User: The target is the small ribosomal subunit protein eS24 from Methanomicrobiales: MEFQITRDYRNELLNRREVHFTLAYDGATPSRAQILGKISALLNASESLVVLDSMKKQFGTMELRGVARIYDDEESLKMTERDYLIKRSAPKAAEAE

The starting nanobody is: EVQLLESGGGEVQPGGSLRLSCAASGFTISSAIMSWYRQAPGKQREWVSTINRSGNTFYAESVKGRFTISRDNAKNTLYLQMSSLRAEDTAVYYCAKENIGDDGSNTPARVYWGQGTLVTVKP

Folding the sequences together gives this model.
Amino acid sequence: MEFQITRDYRNELLNRREVHFTLAYDGATPSRAQILGKISALLNASESLVVLDSMKKQFGTMELRGVARIYDDEESLKMTERDYLIKRSAPKAAEAE
Amino acid sequence: EVQLLESGGGEVQPGGSLRLSCAASGFTISSAIMSWYRQAPGKQREWVSTINRSGNTFYAESVKGRFTISRDNAKNTLYLQMSSLRAEDTAVYYCAKENIGDDGSNTPARVYWGQGTLVTVKP
């Protein structure tokens, strides 16, 4: 599972960092929980402040593209994110996918 | 050139413990993102744990509370302390240095792999 950061910028209006990445993998598509844990580790972020979105498998390839949004605090995350994305990006104890 | 050499694998009973080591050369581990991965027979390689440049540690849910990643910067060595081992932990464990393309260079992202060390948890 090999990540590459393709865009990385801060959105000061929303108090978040927006990271676009690609993920090259072999075998089955990695789980959302594995992707969340790994991208949080690579970006030095708390999993509770990271929301994964736009996770798109490239048809006919072993590559996935996505966006990680890393918020400054939980309040900013809750004010901005739709509830279903929060649940899908939560740690295992709060959510499983 | 980057070289990673794992050791410390072996056979262990369920509930047992092992400590894996990864001797690094060609770079300073305290300035790198270092990870452990594992590959069970017939399965894909999966992420286990990461220690980042700041020394913060991260774990896959399946190993949280049982495994501890650490490093010894003086010995340039990465460790994985494994405890409460289970049959599903049987795998070849790989040390990895991760380059994610976050330094602004045109160099593509890549992962540098060791050769792996086998851990077998007997049923």

Where do they meet?

Expert: All structures and outcomes here come from prediction rather than experiment. Numbering runs sequentially along each chain, without an antibody scheme.

The nanobody's framework and CDR2 loop cover a target helix carrying Lys38, Ala41 and Leu42, plus the neighbouring Asn44. Its CDR3 loop lies along the target strand from Glu2 to Ile5. Each candidate is compared with the parent sequence, the best design so far.

User: What happens with asparagine 52 to aspartate and phenylalanine 58 to leucine?

Expert: The pair is predicted to be damaging. In the parent's CDR2, Asn52 hydrogen-bonds to target Asn44, and Phe58 rests against target Ser40 and Ala41. The candidate has no reliable pose, and neither replacement can be singled out.

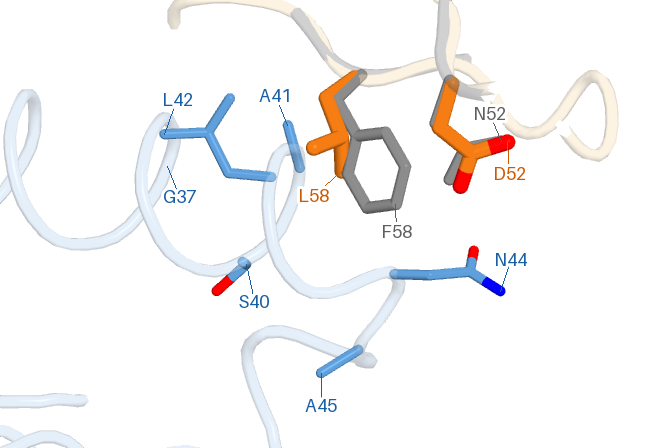
Asparagine 52 to aspartate and phenylalanine 58 to leucine on the parent's pose, with old side chains gray, new ones orange, and target residues including Ala41 and Asn44 blue. Dashes in these pictures mark polar contacts in a single prediction; some don't hold up in repeat predictions, and the text doesn't count them.

User: And asparagine 52 to phenylalanine alone?

Expert: It is predicted to be damaging in this parent. Phenylalanine cannot make asparagine's side-chain hydrogen bond to target Asn44, which may matter here, but no dependable complex emerges to confirm that.

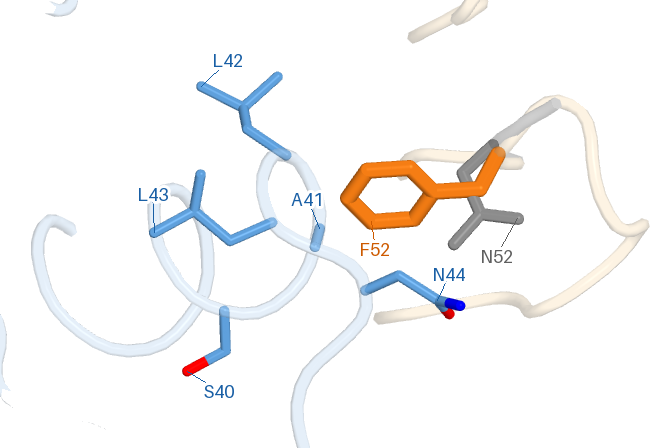
Asparagine 52 to phenylalanine, overlaid near target Asn44.

User: What about arginine 110 to aspartate?

Expert: This replacement is predicted to be damaging. Arg110 in CDR3 only grazes target Glu2. Repulsion between two acids is plausible, though the candidate's placement is uncertain.

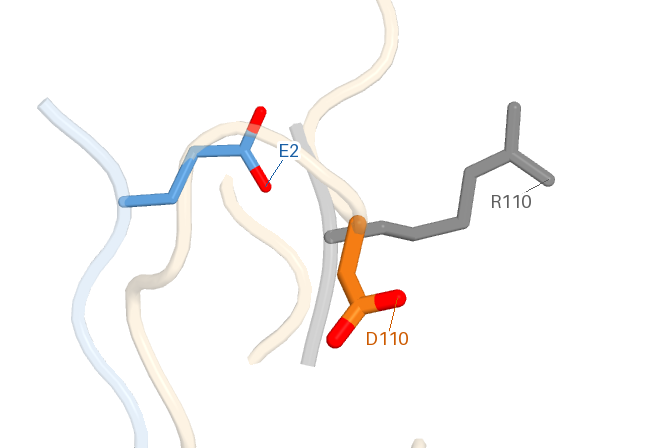
Arginine 110 to aspartate, overlaid near target Glu2.

User: Threonine 50 to tyrosine, proline 108 to serine and alanine 109 to aspartate?

Expert: Together they are predicted to be damaging. The small Thr50 and Ala109 sit against target Ala41 and Gln4 respectively, while Pro108 makes no lasting contact. Added bulk or charge may fit poorly, but there is no trustworthy pose to inspect.

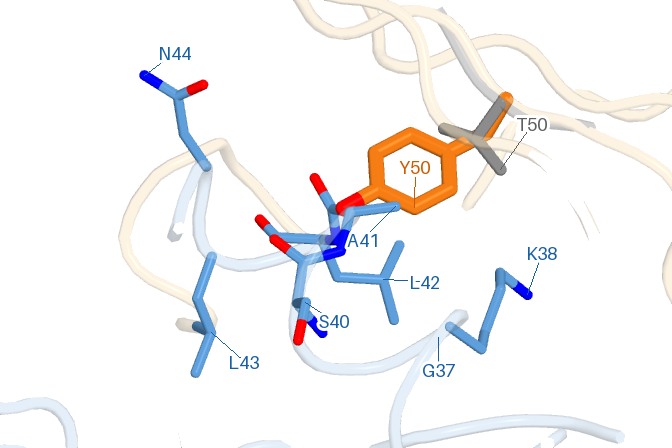
Threonine 50 to tyrosine, overlaid near target Ala41.

User: Serine 35 to aspartate, asparagine 56 to tryptophan and phenylalanine 58 to valine?

Expert: The combination is predicted to be damaging. In the parent, Ser35 brushes target Lys38, Asn56 hydrogen-bonds to target Asn44, and Phe58 covers the helix. Losing that bond or ring could explain why the candidate cannot be placed reliably.

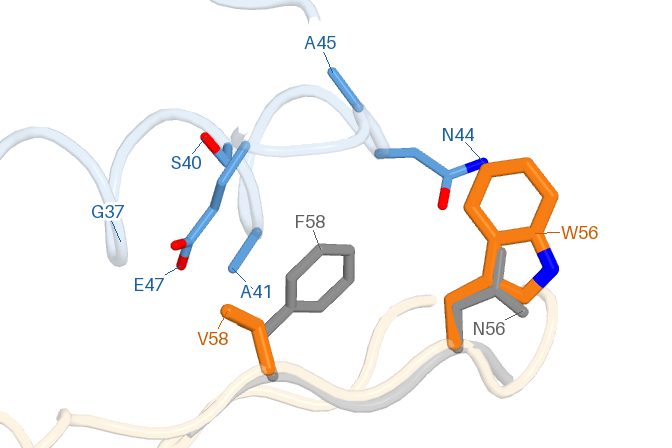
Asparagine 56 to tryptophan and phenylalanine 58 to valine, overlaid near target Ser40, Ala41 and Asn44.

User: How does aspartate 102 to tyrosine fare?

Expert: It is predicted to be strongly advantageous, and this candidate becomes the parent sequence. Asp102 has no stable target contact, whereas Tyr102 lies against target Ile5 and hydrogen-bonds through its backbone to target Gln4.

The surrounding CDR3 backbone changes partners: Gly101 now pairs with the backbone of target Phe3 and Ile5, and Asp103 with that of Ile5. The nanobody gives up Ile100's backbone bond to target Ile5, Tyr37's bond to target Met1 and Asn52's packing against target Asn44. The ring probably helps settle the loop along the strand's edge.

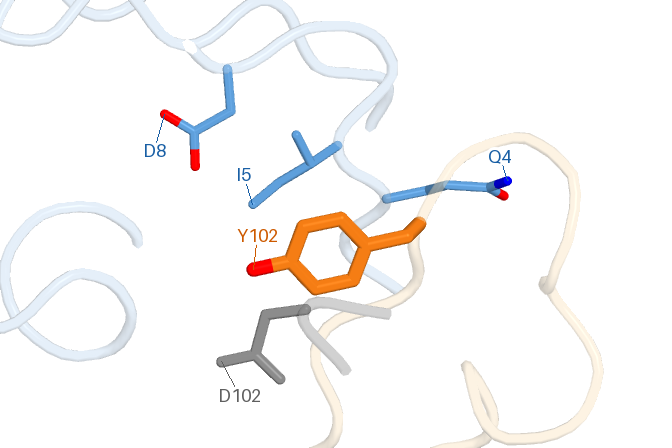
Aspartate 102 to tyrosine near target Gln4 and Ile5, with the old binder laid onto the new pose.

User: Aspartate 103 to alanine with asparagine 106 to leucine?

Expert: The pair is predicted to be tolerated, with no real change, so the parent sequence stays. Ala103 keeps the backbone bond to target Ile5 and the contact with target Thr6, neither of which needs a carboxylate. Binder position 106 has no steady partner either way.

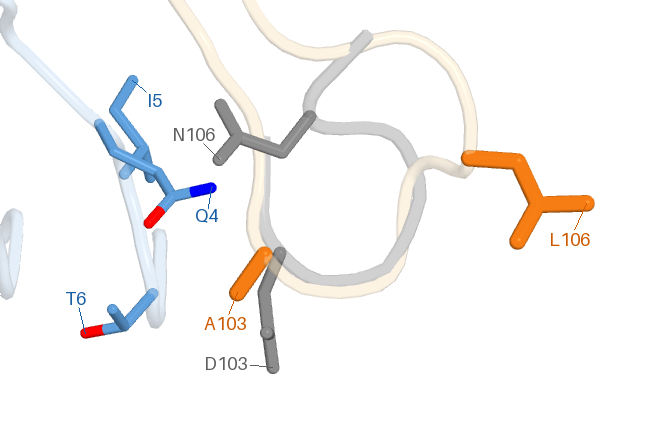
Aspartate 103 to alanine and asparagine 106 to leucine, with target Gln4, Ile5 and Thr6.

User: Isoleucine 33 to tryptophan?

Expert: This is predicted to be tolerated, about level with the parent, and is not carried forward. Trp33 in CDR1 retains isoleucine's contact with target Leu42 and hydrogen-bonds to its backbone. Ser35 and Thr50 gain bonds to target Lys38, and Asp103 to target Gln4, while Glu98 loses contact with target Leu42. The added bonds bring no evident net benefit.

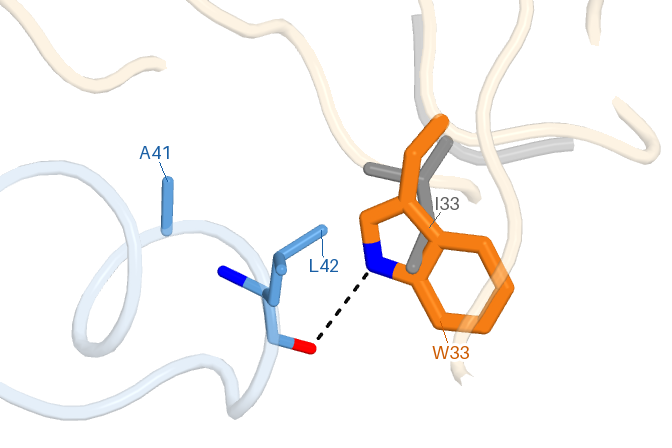
Isoleucine 33 to tryptophan beside target Ala41 and Leu42.

User: Asparagine 52 to phenylalanine, aspartate 103 to alanine and serine 105 to tyrosine?

Expert: The set is predicted to be advantageous, and all three enter the parent sequence. Phe52 trades a hydrogen bond to target Asn44 for packing against it, Ala103 preserves the strand contacts, and binder position 105 remains without a steady partner. These contacts do not explain the gain. Phe52 is unfavorable alone in the starting design, so its effect may depend on context, or its companions may outweigh it.

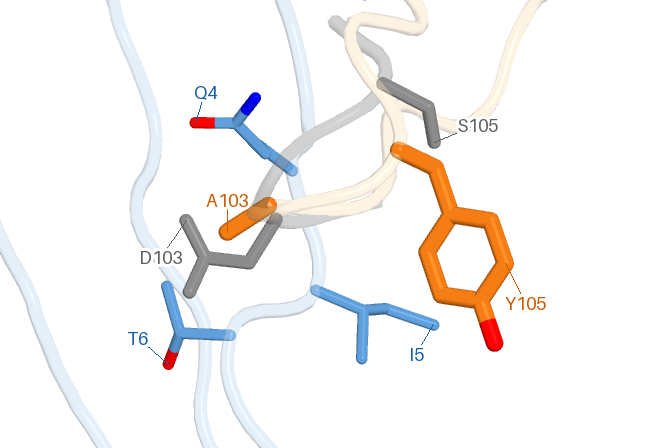
Aspartate 103 to alanine and serine 105 to tyrosine, with target Gln4, Ile5 and Thr6.

User: Tyrosine 59 to asparagine with isoleucine 100 to valine?

Expert: These are predicted to be severely damaging. Tyr59 only skims target Glu47, but Ile100 nestles among target Phe3, Ile5 and Leu42. The shorter valine may underfill that hydrophobic patch, although the candidate lacks a credible pose and neither replacement is isolated.

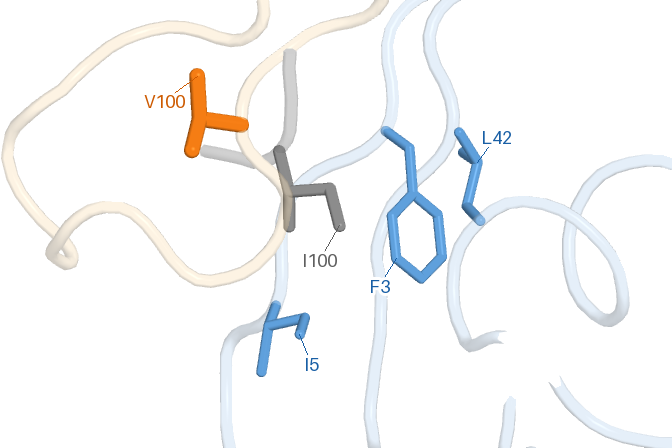
Isoleucine 100 to valine, overlaid near target Phe3, Ile5 and Leu42.

User: Serine 54 to aspartate with alanine 103 to aspartate?

Expert: Predicted to be advantageous, this pair joins the parent sequence. Ser54 scarcely reaches target Asn44, whereas Asp54 hydrogen-bonds to it. The restored Asp103 keeps the strand contacts and adds a bond to target Gln4, as do the backbones of binder Thr107 and Ala109. Carboxylates accept hydrogen bonds well from amides, so either replacement could contribute.

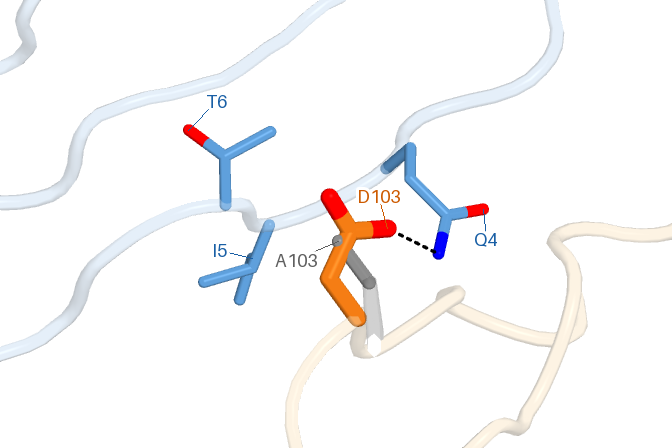
Alanine 103 to aspartate beside target Gln4, Ile5 and Thr6.

User: Isoleucine 100 to alanine, tyrosine 102 to phenylalanine and alanine 109 to aspartate?

Expert: The trio is predicted to be highly damaging, leaving no convincing complex. It trims Ile100 at the hydrophobic patch, removes the hydroxyl from the ring against target Ile5, and puts an acid where Ala109 meets target Glu2, Phe3 and Gln4. Lost packing and charge repulsion are both plausible causes.

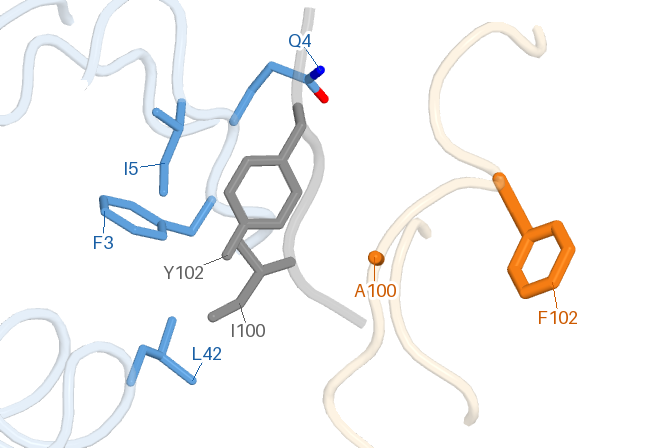
Isoleucine 100 to alanine and tyrosine 102 to phenylalanine, overlaid near target Phe3, Ile5 and Leu42.

User: Phenylalanine 52 to arginine, tyrosine 59 to tryptophan and arginine 110 to lysine?

Expert: Their joint effect is predicted to be damaging. Arg52 still lies against target Asn44 and adds hydrogen bonds to the backbone of target Ala41 and Leu42. Trp59 loses a faint contact with target Glu47, and Lys110 grazes target Glu2 as arginine does. The contacts leave the decline unexplained.

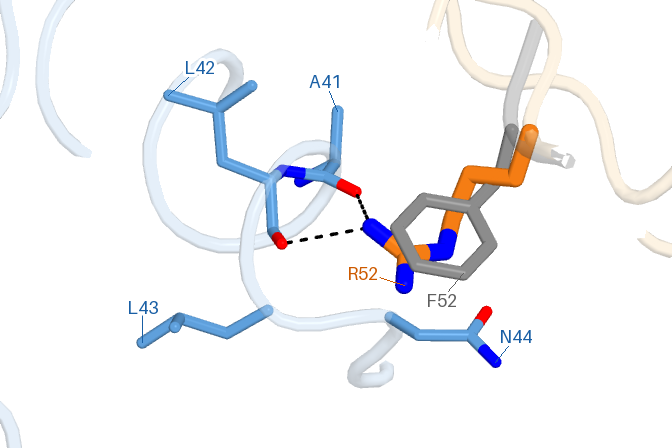
Phenylalanine 52 to arginine beside target Ala41, Leu42 and Asn44.

User: Asparagine 56 to methionine, arginine 110 to glycine and valine 111 to leucine?

Expert: This set is predicted to be very damaging, and the pose becomes unreliable. Methionine lacks the amide that bonds to target Asn44, glycine may loosen CDR3, and leucine may crowd the spot where Val111 meets target Glu2.

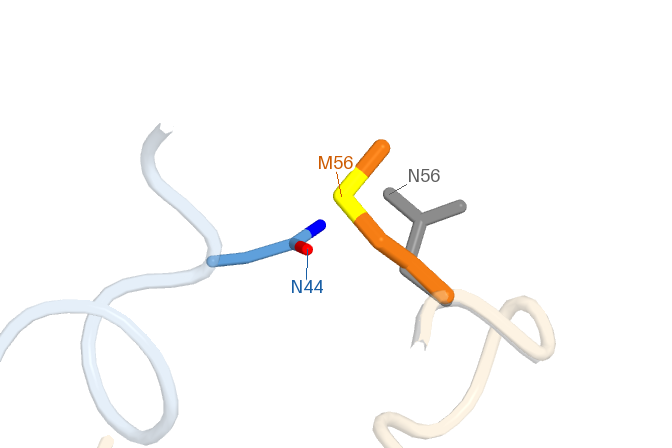
Asparagine 56 to methionine, overlaid near target Asn44.

User: Glutamate 98 to aspartate, aspartate 103 to arginine and arginine 110 to lysine?

Expert: Combined, they are predicted to be severely damaging. The parent's Glu98 forms a salt bridge with target Lys38 and touches target Leu42, and a shorter acid may not reach. Arg103 could disrupt the bond to target Gln4, while Lys110 keeps the charge near target Glu2. Without a dependable pose, these remain inferences.

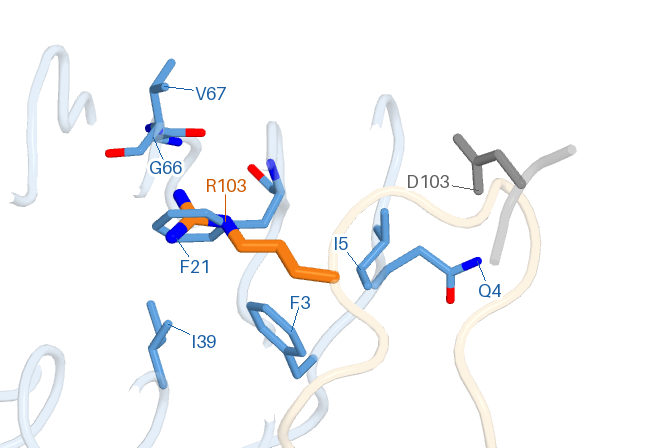
Aspartate 103 to arginine, overlaid near target Phe3, Gln4 and Ile5.

User: Phenylalanine 58 to tyrosine with aspartate 103 to phenylalanine?

Expert: The pair is predicted to be strongly damaging. Tyr58 keeps the ring's contacts and adds hydrogen bonds to target Asn44 and the backbone of target Ala45. Phe103 retains the backbone pairing but loses target Gln4 and Thr6. The pose shifts, and Ala109 loses its contact with target Glu2 and its bond to target Gln4. Losses along the strand may outweigh gains beside the helix.

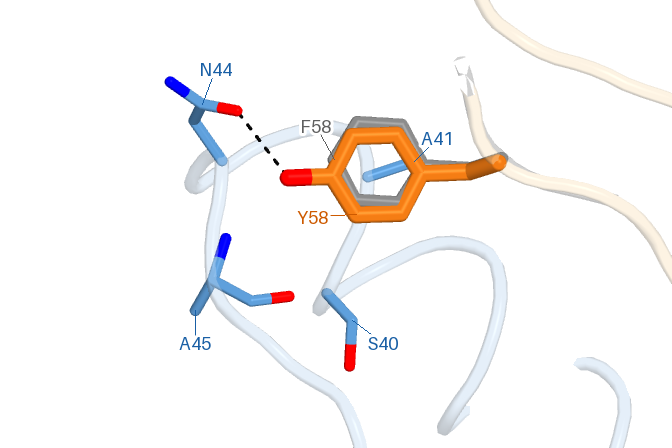
Phenylalanine 58 to tyrosine beside target Ser40, Ala41, Asn44 and Ala45.

User: Which candidate ranks highest overall?

Expert: The one that differs from the start by Phe52, Asp54, Tyr102 and Tyr105. It ranks far above the starting design, with a confidently predicted interface: EVQLLESGGGEVQPGGSLRLSCAASGFTISSAIMSWYRQAPGKQREWVSTIFRDGNTFYAESVKGRFTISRDNAKNTLYLQMSSLRAEDTAVYYCAKENIGYDGYNTPARVYWGQGTLVTVKP

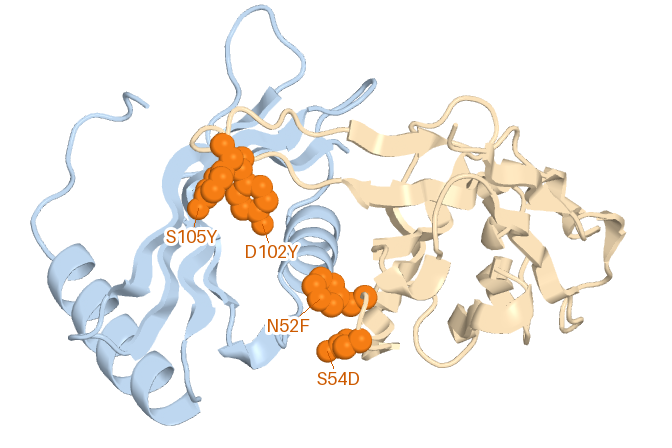
The whole final complex, with the target pale blue, the binder pale orange and side chains that differ from the start as orange spheres.

User: What does this target want from a binder?

Expert: The predictions favor a CDR3 whose backbone pairs with the target strand through Gly101 and Asp103. Tyr102 against target Ile5 is the only gain traced to a single replacement. Around it, they favor hydrophobic Ile100 among target Phe3, Ile5 and Leu42, a hydrogen-bond acceptor at 103 for target Gln4, and small Ala109.

At the helix, the favored design has Glu98 and Tyr37 engaging target Lys38, the rings of Trp47 and Phe58 covering the surface, and compact Thr50 against target Ala41. Phe52 and the polar Asp54 and Asn56 surround target Asn44.

The predictions disfavor aspartate at binder position 110. On evidence from combined replacements only, they also argue against shortening 98 or 100, removing the ring at 58 or the amide at 56, adding bulk at 50 or 103, and placing an acid at 109.